Nanobody design against a RimJ/RimL family N-acetyltransferase

The target is a RimJ/RimL family protein N-acetyltransferase from Butyrivibrio: MKYDIVGKTIGLRKMKIDDCEKIVEWRNNERVRERYVYREKFSLEAQQKYYKEQVQTKNVFQYMICELNNNDRAIGSVVFKDYKLSDRQIEYGLFIGEDDTIGKGYGKETAQLSMELGFEKFEVDRIISSIFCDNIPSLVIHIKAGMLPCMILHDVECTDGERKDMIILEAKRKNT

The starting nanobody, numbered sequentially along its chain, is: EVQLVESGGGLVQAGGSLRLSCVASGIDGFQGAQAWYRQPPGNERDWVATISRRGTEYADSVKGRFTVSRDNAKNTLYLQMNSLEPEDTATYYCWDKVYEIWGQGTLVTVSS

Folding the sequences together gives this model.
Amino acid sequence: MKYDIVGKTIGLRKMKIDDCEKIVEWRNNERVRERYVYREKFSLEAQQKYYKEQVQTKNVFQYMICELNNNDRAIGSVVFKDYKLSDRQIEYGLFIGEDDTIGKGYGKETAQLSMELGFEKFEVDRIISSIFCDNIPSLVIHIKAGMLPCMILHDVECTDGERKDMIILEAKRKNT
Amino acid sequence: EVQLVESGGGLVQAGGSLRLSCVASGIDGFQGAQAWYRQPPGNERDWVATISRRGTEYADSVKGRFTVSRDNAKNTLYLQMNSLEPEDTATYYCWDKVYEIWGQGTLVTVSS
Repeated sequence: MKYDIVGKTIGLRKMKIDDCEKIVEWRNNERVRERYVYREKFSLEAQQKYYKEQVQTKNVFQYMICELNNNDRAIGSVVFKDYKLSDRQIEYGLFIGEDDTIGKGYGKETAQLSMELGFEKFEVDRIISSIFCDNIPSLVIHIKAGMLPCMILHDVECTDGERKDMIILEAKRKNT
Repeated sequence: EVQLVESGGGLVQAGGSLRLSCVASGIDGFQGAQAWYRQPPGNERDWVATISRRGTEYADSVKGRFTVSRDNAKNTLYLQMNSLEPEDTATYYCWDKVYEIWGQGTLVTVSS
């Protein structure tokens, strides 16, 4: 298994077309789905199309979170997207897909590795993440990884009509 | 889709100069680091130079003779090669760290 970055318990590797089945399973899991603005359920065909048009073309940079000591089992995903050259900024997000891995510290480690990978690969000055204000576990993980709140987006409408506030967290490159 | 195409290679006498170009398509300006590598006949691909936000870096064998630069308005990476030696004979490749892609290469032959 070739990882793009390796931590203590997990590594990040590039998403492959074969990961689409797991991504669909995870994104349709209610725990994961409720954390997104896009609330529609995914078909495998739709996810494969997204992979071919967005991931394979490198419009977005998507990684699998893998357990290093459990046969490199994929347990979640990281996405970098919306690179803004003029702002020297990129957006990222993560989710833990496998329910049996909640509480193992993988989210915090993933956020830390994602900051390291993101600053090294993209040479940006800041990385941002948009998180629902009531998603306390994700907020705690990202704050512990060194991100700080910088903006609130009020009354964001999800595709199912629900309206929620989001907070934008940011991490800045340390040596700037 | 992002693609890299090198040009500017050719035959040159020792002591001469060449400028290589690497044109990127499918991007709106270079992001991250880019590099030049070269593969001498029958050998492995060797690092030559890197350009990034921190500046430029060069392999010891080319330092002082080669200069890497880029022009984001033209989506073009350059390698200026001066004081060429027969040992510089190789296929030269450009590399983009963000997209992790290579160009097809351009052959440089330095005759004594």

Nothing here is measured in a lab: the structures are computer predictions, and each mutation's effect is judged from them.

1. The first mutation is Glu100Tyr, in the binder's CDR3. The glutamate forms salt bridges with the target's Lys14 and Lys121, though it also lies near the like charge of Asp4. Predicted affinity is far lower, and the variant has no reliable placement on the target. Losing the charge that pairs with those lysines probably contributes.

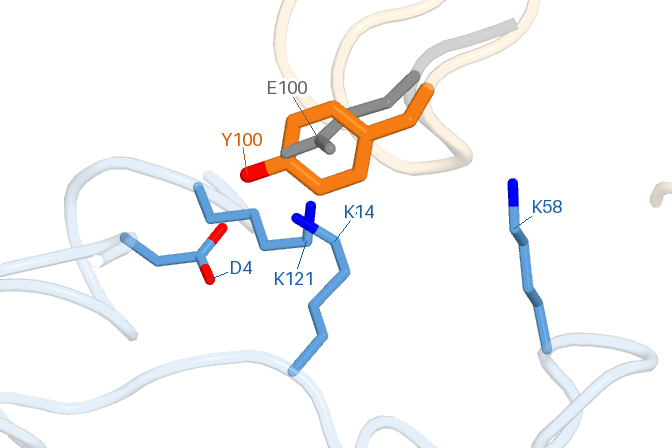
Glu100Tyr, laid onto the earlier design's pose near Asp4, Lys14, Lys58 and Lys121, with the old side chain gray, the new one orange and target residues blue. The close-ups each come from a single predicted structure, whose polar contacts are dashed; the description keeps to bonds found in a majority of the models.

2. Val98Thr alters a CDR3 residue that packs against the target's Phe61 and Phe122 and makes a backbone hydrogen bond to Lys121. The variant ranks lower than the starting design, and its binding mode is uncertain. Threonine keeps valine's shape but replaces a methyl with a hydroxyl, which likely sits poorly against aromatic rings.

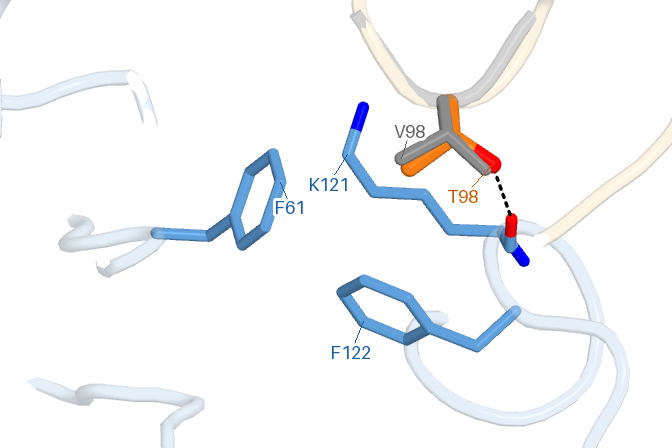
Val98Thr with the target's Phe61, Lys121 and Phe122.

3. In CDR1, Asp28 only grazes the target's Leu85, and this round tries Asp28Tyr. Predicted affinity is essentially unchanged, so the aspartate stays. The tyrosine also just brushes Leu85, apparently finding little use for its ring in this setting.

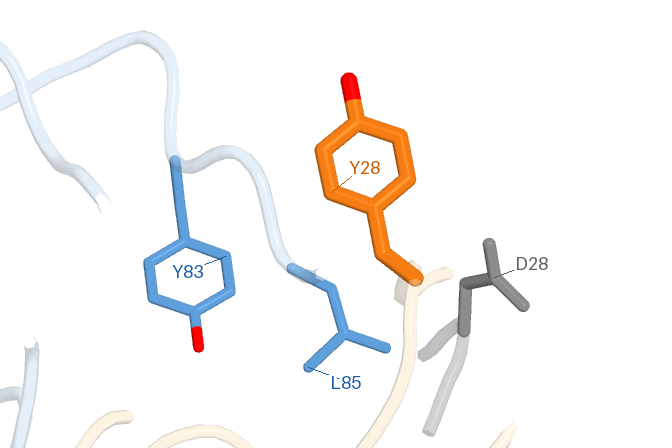
Asp28Tyr with the target's Tyr83 and Leu85.

4. Arg53Asn shortens a well-connected CDR2 residue. The arginine forms a salt bridge with the target's Asp125, hydrogen bonds with Glu123 and packs against Glu123 and Arg173, while sitting close to the positive charges of Arg88 and Arg173. The variant ranks about level and is not kept. Asparagine retains only the hydrogen bond from its backbone to Glu123. Relief from charge repulsion may offset the contacts it gives up.

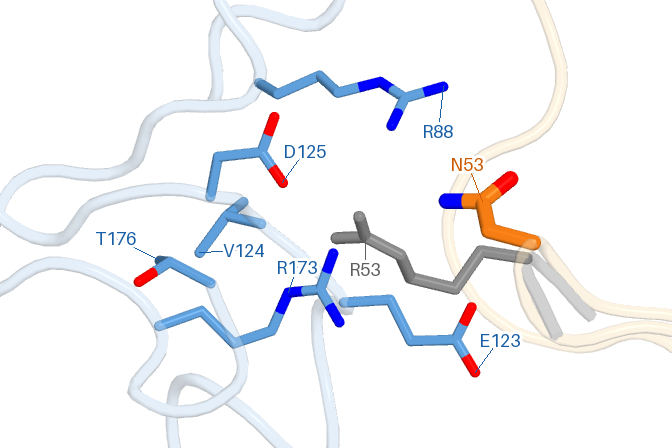
Arg53Asn with the target's Arg88, Glu123, Asp125 and Arg173.

5. Arg53Gly removes that same side chain entirely, along with its reach to the target's Asp125 and Arg173. This is predicted to destabilize the complex, and no dependable pose emerges. Since asparagine is tolerated, the missing salt bridge is unlikely to be the whole explanation. Glycine may loosen the backbone that hydrogen bonds to Glu123.

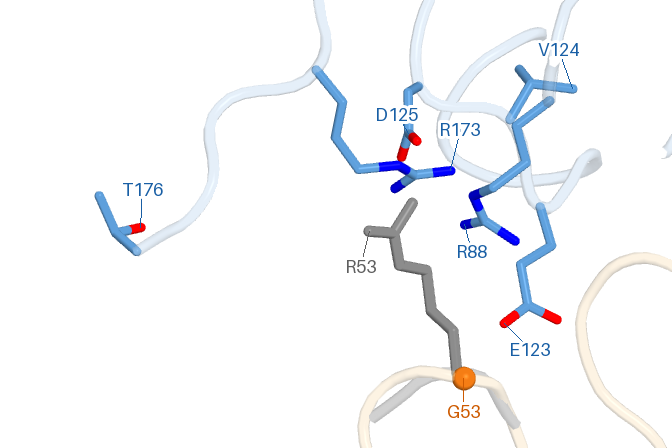
Arg53Gly with the target's Arg88, Glu123, Asp125 and Arg173.

6. Back in CDR3, Glu100Ile puts a branched hydrocarbon in place of the partner of the target's Lys14 and Lys121. It ranks far lower, with no trustworthy docking position. Like tyrosine, isoleucine offers the lysines no counter-charge, a plausible cost for both.

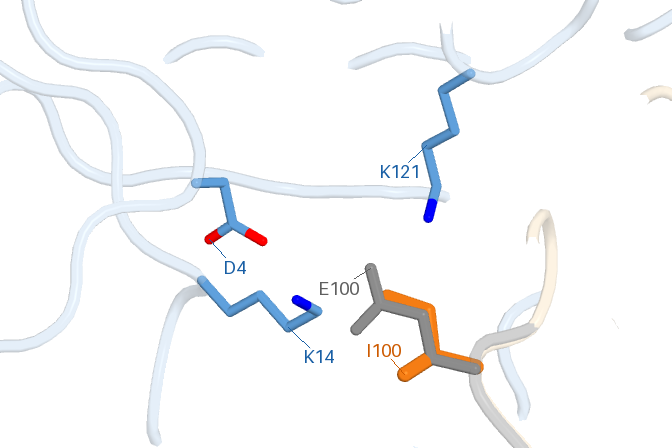
Glu100Ile, laid onto the earlier design's pose, with the target's Asp4, Lys14 and Lys121.

7. Ser52, in CDR2, makes only glancing contact with the target's Glu123, and the mutation here is Ser52Ile. It is expected to hurt badly, and the complex is no longer modelled with confidence. So slight a contact does not explain the loss. A bulky, nonpolar side chain may disturb the loop that presents the binder's Arg53.

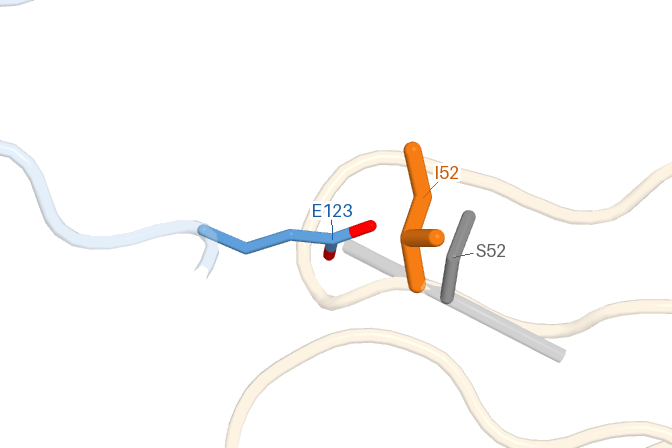
Ser52Ile beside the target's Glu123.

8. Phe30Trp enlarges a CDR1 aromatic that lies just within reach of the target's Leu85. The ranking hardly moves, and phenylalanine is retained. Tryptophan makes the same marginal contact, so the larger ring seems to add nothing at the interface.

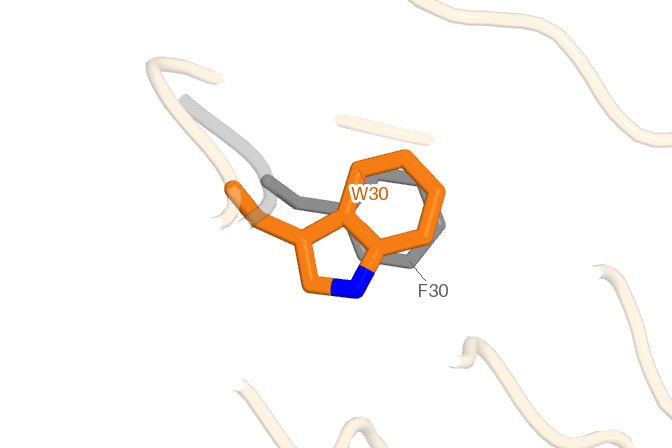
Phe30Trp, with no target residue close enough to draw.

9. Glu100Asp shortens the side chain that bridges to the target's Lys14 and Lys121 by one methylene, keeping its charge. Predicted affinity falls sharply, and the pose is again unresolved. Charge alone is evidently not enough. Taken with tyrosine and isoleucine, this suggests that the site needs a carboxylate at glutamate's full reach.

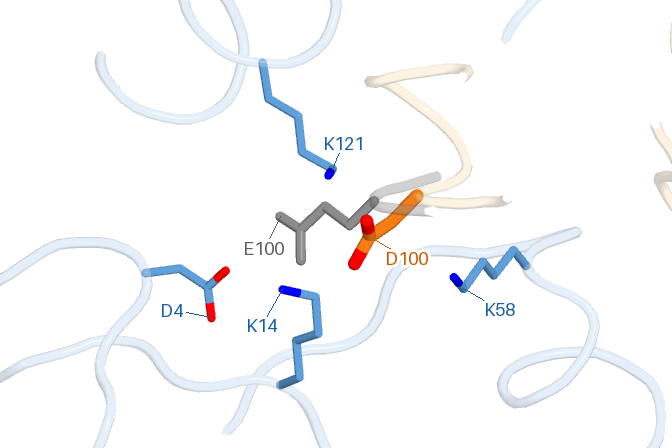
Glu100Asp with the target's Asp4, Lys14, Lys58 and Lys121.

10. Arg54Lys swaps one basic residue for another at a CDR2 position with no persistent target contact. The variant ranks higher and becomes the best design so far. Lysine makes no lasting contact either, and elsewhere the binder's Lys97 loses its backbone hydrogen bond to the target's Lys121. The contacts do not account for this gain.

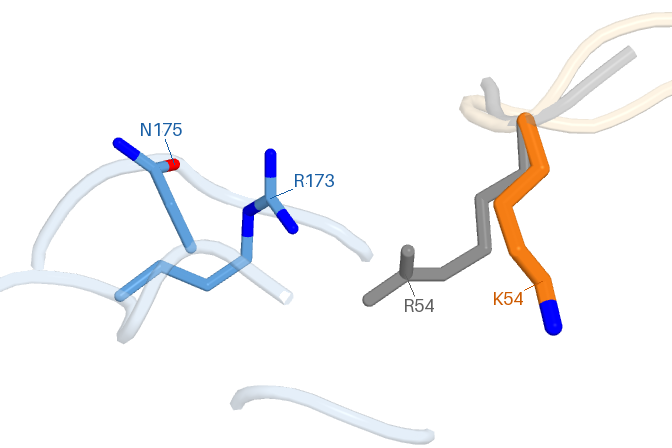
Arg54Lys with the target's Arg173 and Asn175.

11. With Lys54 in place, Gln31Met changes a CDR1 residue that rests against the target's Tyr83. This is predicted to stabilize the complex, and it is carried forward. Methionine packs against Phe61 and Phe122 as well as Tyr83, and the binder's Gly32 gains a main-chain hydrogen bond with the backbone of Phe122. A flexible, nonpolar side chain probably suits this aromatic cluster better than a polar amide does.

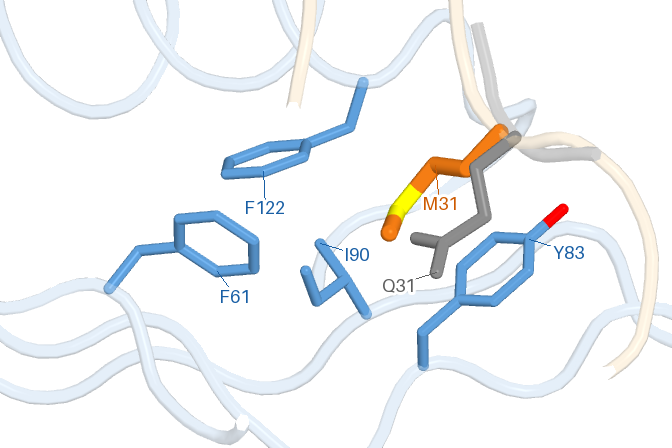
Gln31Met with the target's Phe61, Tyr83, Ile90 and Phe122.

12. Ser52Leu revisits the CDR2 serine at the edge of the target's Glu123. Predicted affinity is lower than for the best design so far. Leucine, too, scarcely meets Glu123, so the contacts offer no explanation. Together with the isoleucine result, this hints that large hydrophobic residues fit poorly here.

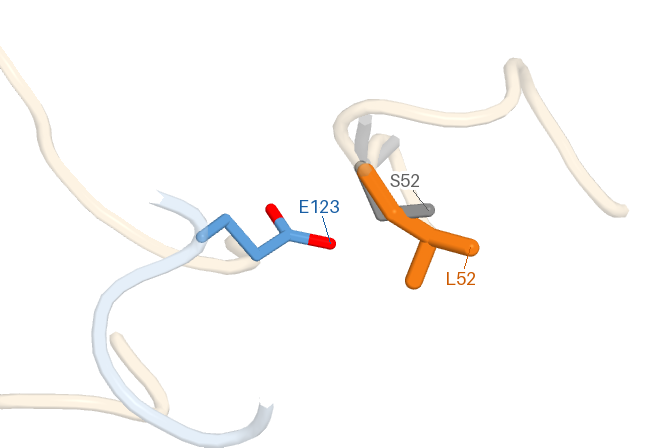
Ser52Leu beside the target's Glu123.

13. Gly32Thr adds a side chain to the CDR1 residue whose backbone now hydrogen bonds with that of the target's Phe122. The variant ranks far lower. Threonine packs against Tyr83, and the binder's Lys97 gains a hydrogen bond to the backbone of Glu120. However, the bond to Phe122 disappears, and the binder's Met31 loses its packing on Phe61, Tyr83 and Phe122. Glycine's small size or backbone freedom likely lets the methionine settle into the cluster.

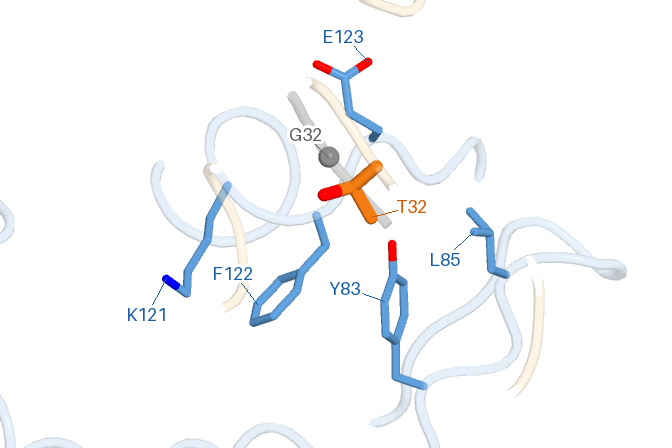
Gly32Thr with the target's Tyr83, Leu85, Lys121, Phe122 and Glu123.

14. Asp28Tyr is tried again, now alongside Met31 and Lys54, with the aspartate still only skimming the target's Leu85. This time it is expected to help, and it joins the best design so far. The tyrosine hydrogen bonds to the backbones of the target's Asn59 and Asp82 and packs against Asn59 and Tyr83. Its neighbor Met31 may position CDR1 so that the ring can reach these loops, although no variant separates that effect from Lys54's.

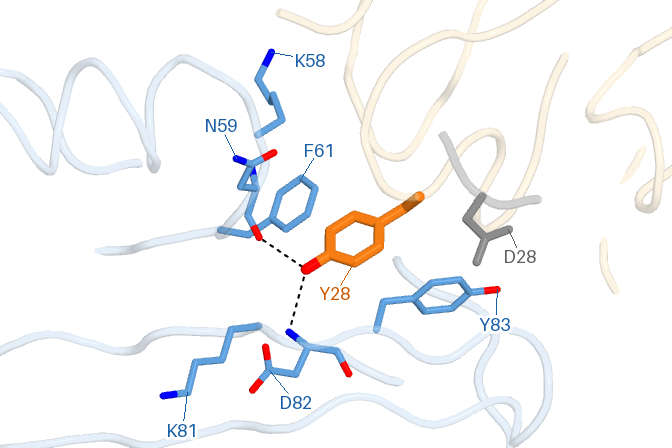
Asp28Tyr with the target's Asn59, Phe61, Asp82 and Tyr83.

15. Phe30Ser removes a CDR1 ring that by now lightly touches the target's Tyr83. Predicted affinity is much lower. Serine holds no steady contact, and the neighbors shift: the binder's Met31 comes off Phe61, while its Val98 stops packing on Lys121 and picks up Tyr83. Phenylalanine therefore seems to matter mainly by supporting the shape of the binding loops.

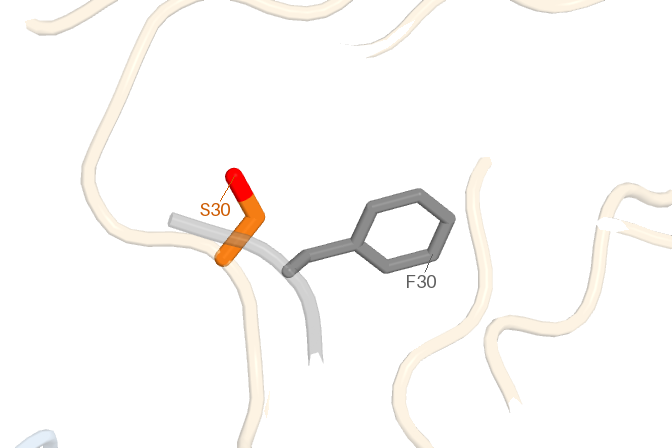
Phe30Ser, with no target residue near enough to show.

16. Phe30Trp is retested in the current background, where the phenylalanine just reaches the target's Tyr83. It ranks lower, and Phe30 stays. Tryptophan keeps the same faint contact, which leaves the drop unexplained. Perhaps bulk that was tolerated in round 8 fits less well in a loop carrying Tyr28 and Met31.

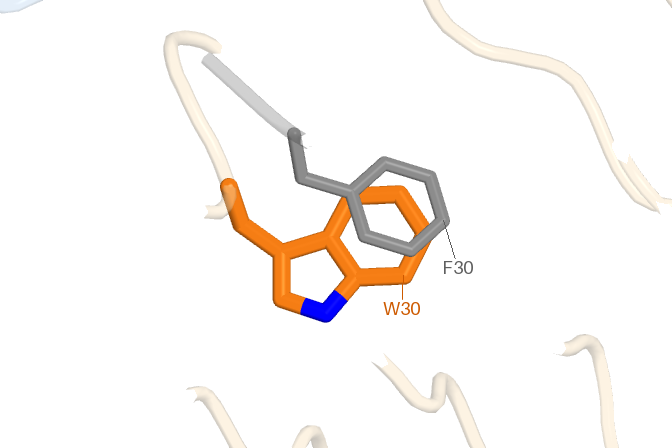
Phe30Trp, with no target residue in drawing range.

The best design overall comes from round 14 and combines Asp28Tyr, Gln31Met and Arg54Lys. It ranks far above the start, and its interface is predicted with confidence. Its sequence is: EVQLVESGGGLVQAGGSLRLSCVASGIYGFMGAQAWYRQPPGNERDWVATISRKGTEYADSVKGRFTVSRDNAKNTLYLQMNSLEPEDTATYYCWDKVYEIWGQGTLVTVSS

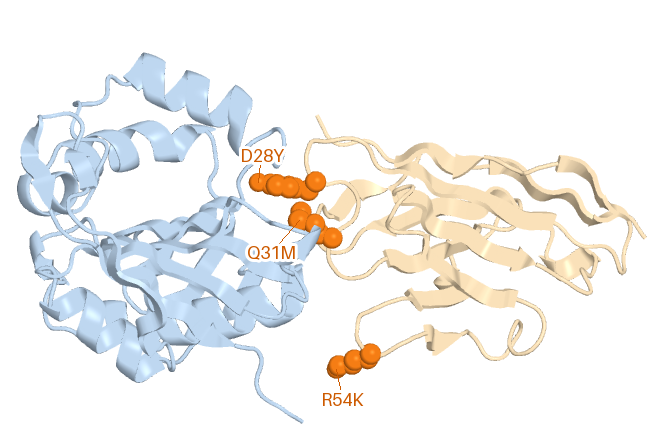
The whole final complex, with the target pale blue, the binder pale orange and the side chains that differ from the start as orange spheres.

The predictions favor a binder that covers the target's aromatic patch of Phe61, Tyr83 and Phe122 with nonpolar side chains and surrounds it with well-placed polar contacts. In the final model, the binder's Met31 packs on Phe61 and Tyr83, and its Val98 on Phe61, Lys121 and Phe122. With Met31 and Lys54 present, a tyrosine at 28 adds packing and hydrogen bonds to the target's loop backbone at Asn59 and Asp82. Position 100 calls for glutamate to pair with Lys14 and Lys121. The binder's Tyr99, against Lys58 and Phe61, and its Lys97, paired with Glu120, also contribute contacts, though neither is varied.

Facing the target's Glu123, position 53 accepts arginine or asparagine, and lysine is preferred to arginine at 54 for no visible reason. Phe30, Gly32 and Ser52 are best kept despite their sparse contacts. The predictions argue against a shorter or uncharged residue at 100, a polar one at 98, glycine at 53, added bulk at 32 or 52, and either shrinking or enlarging the ring at 30.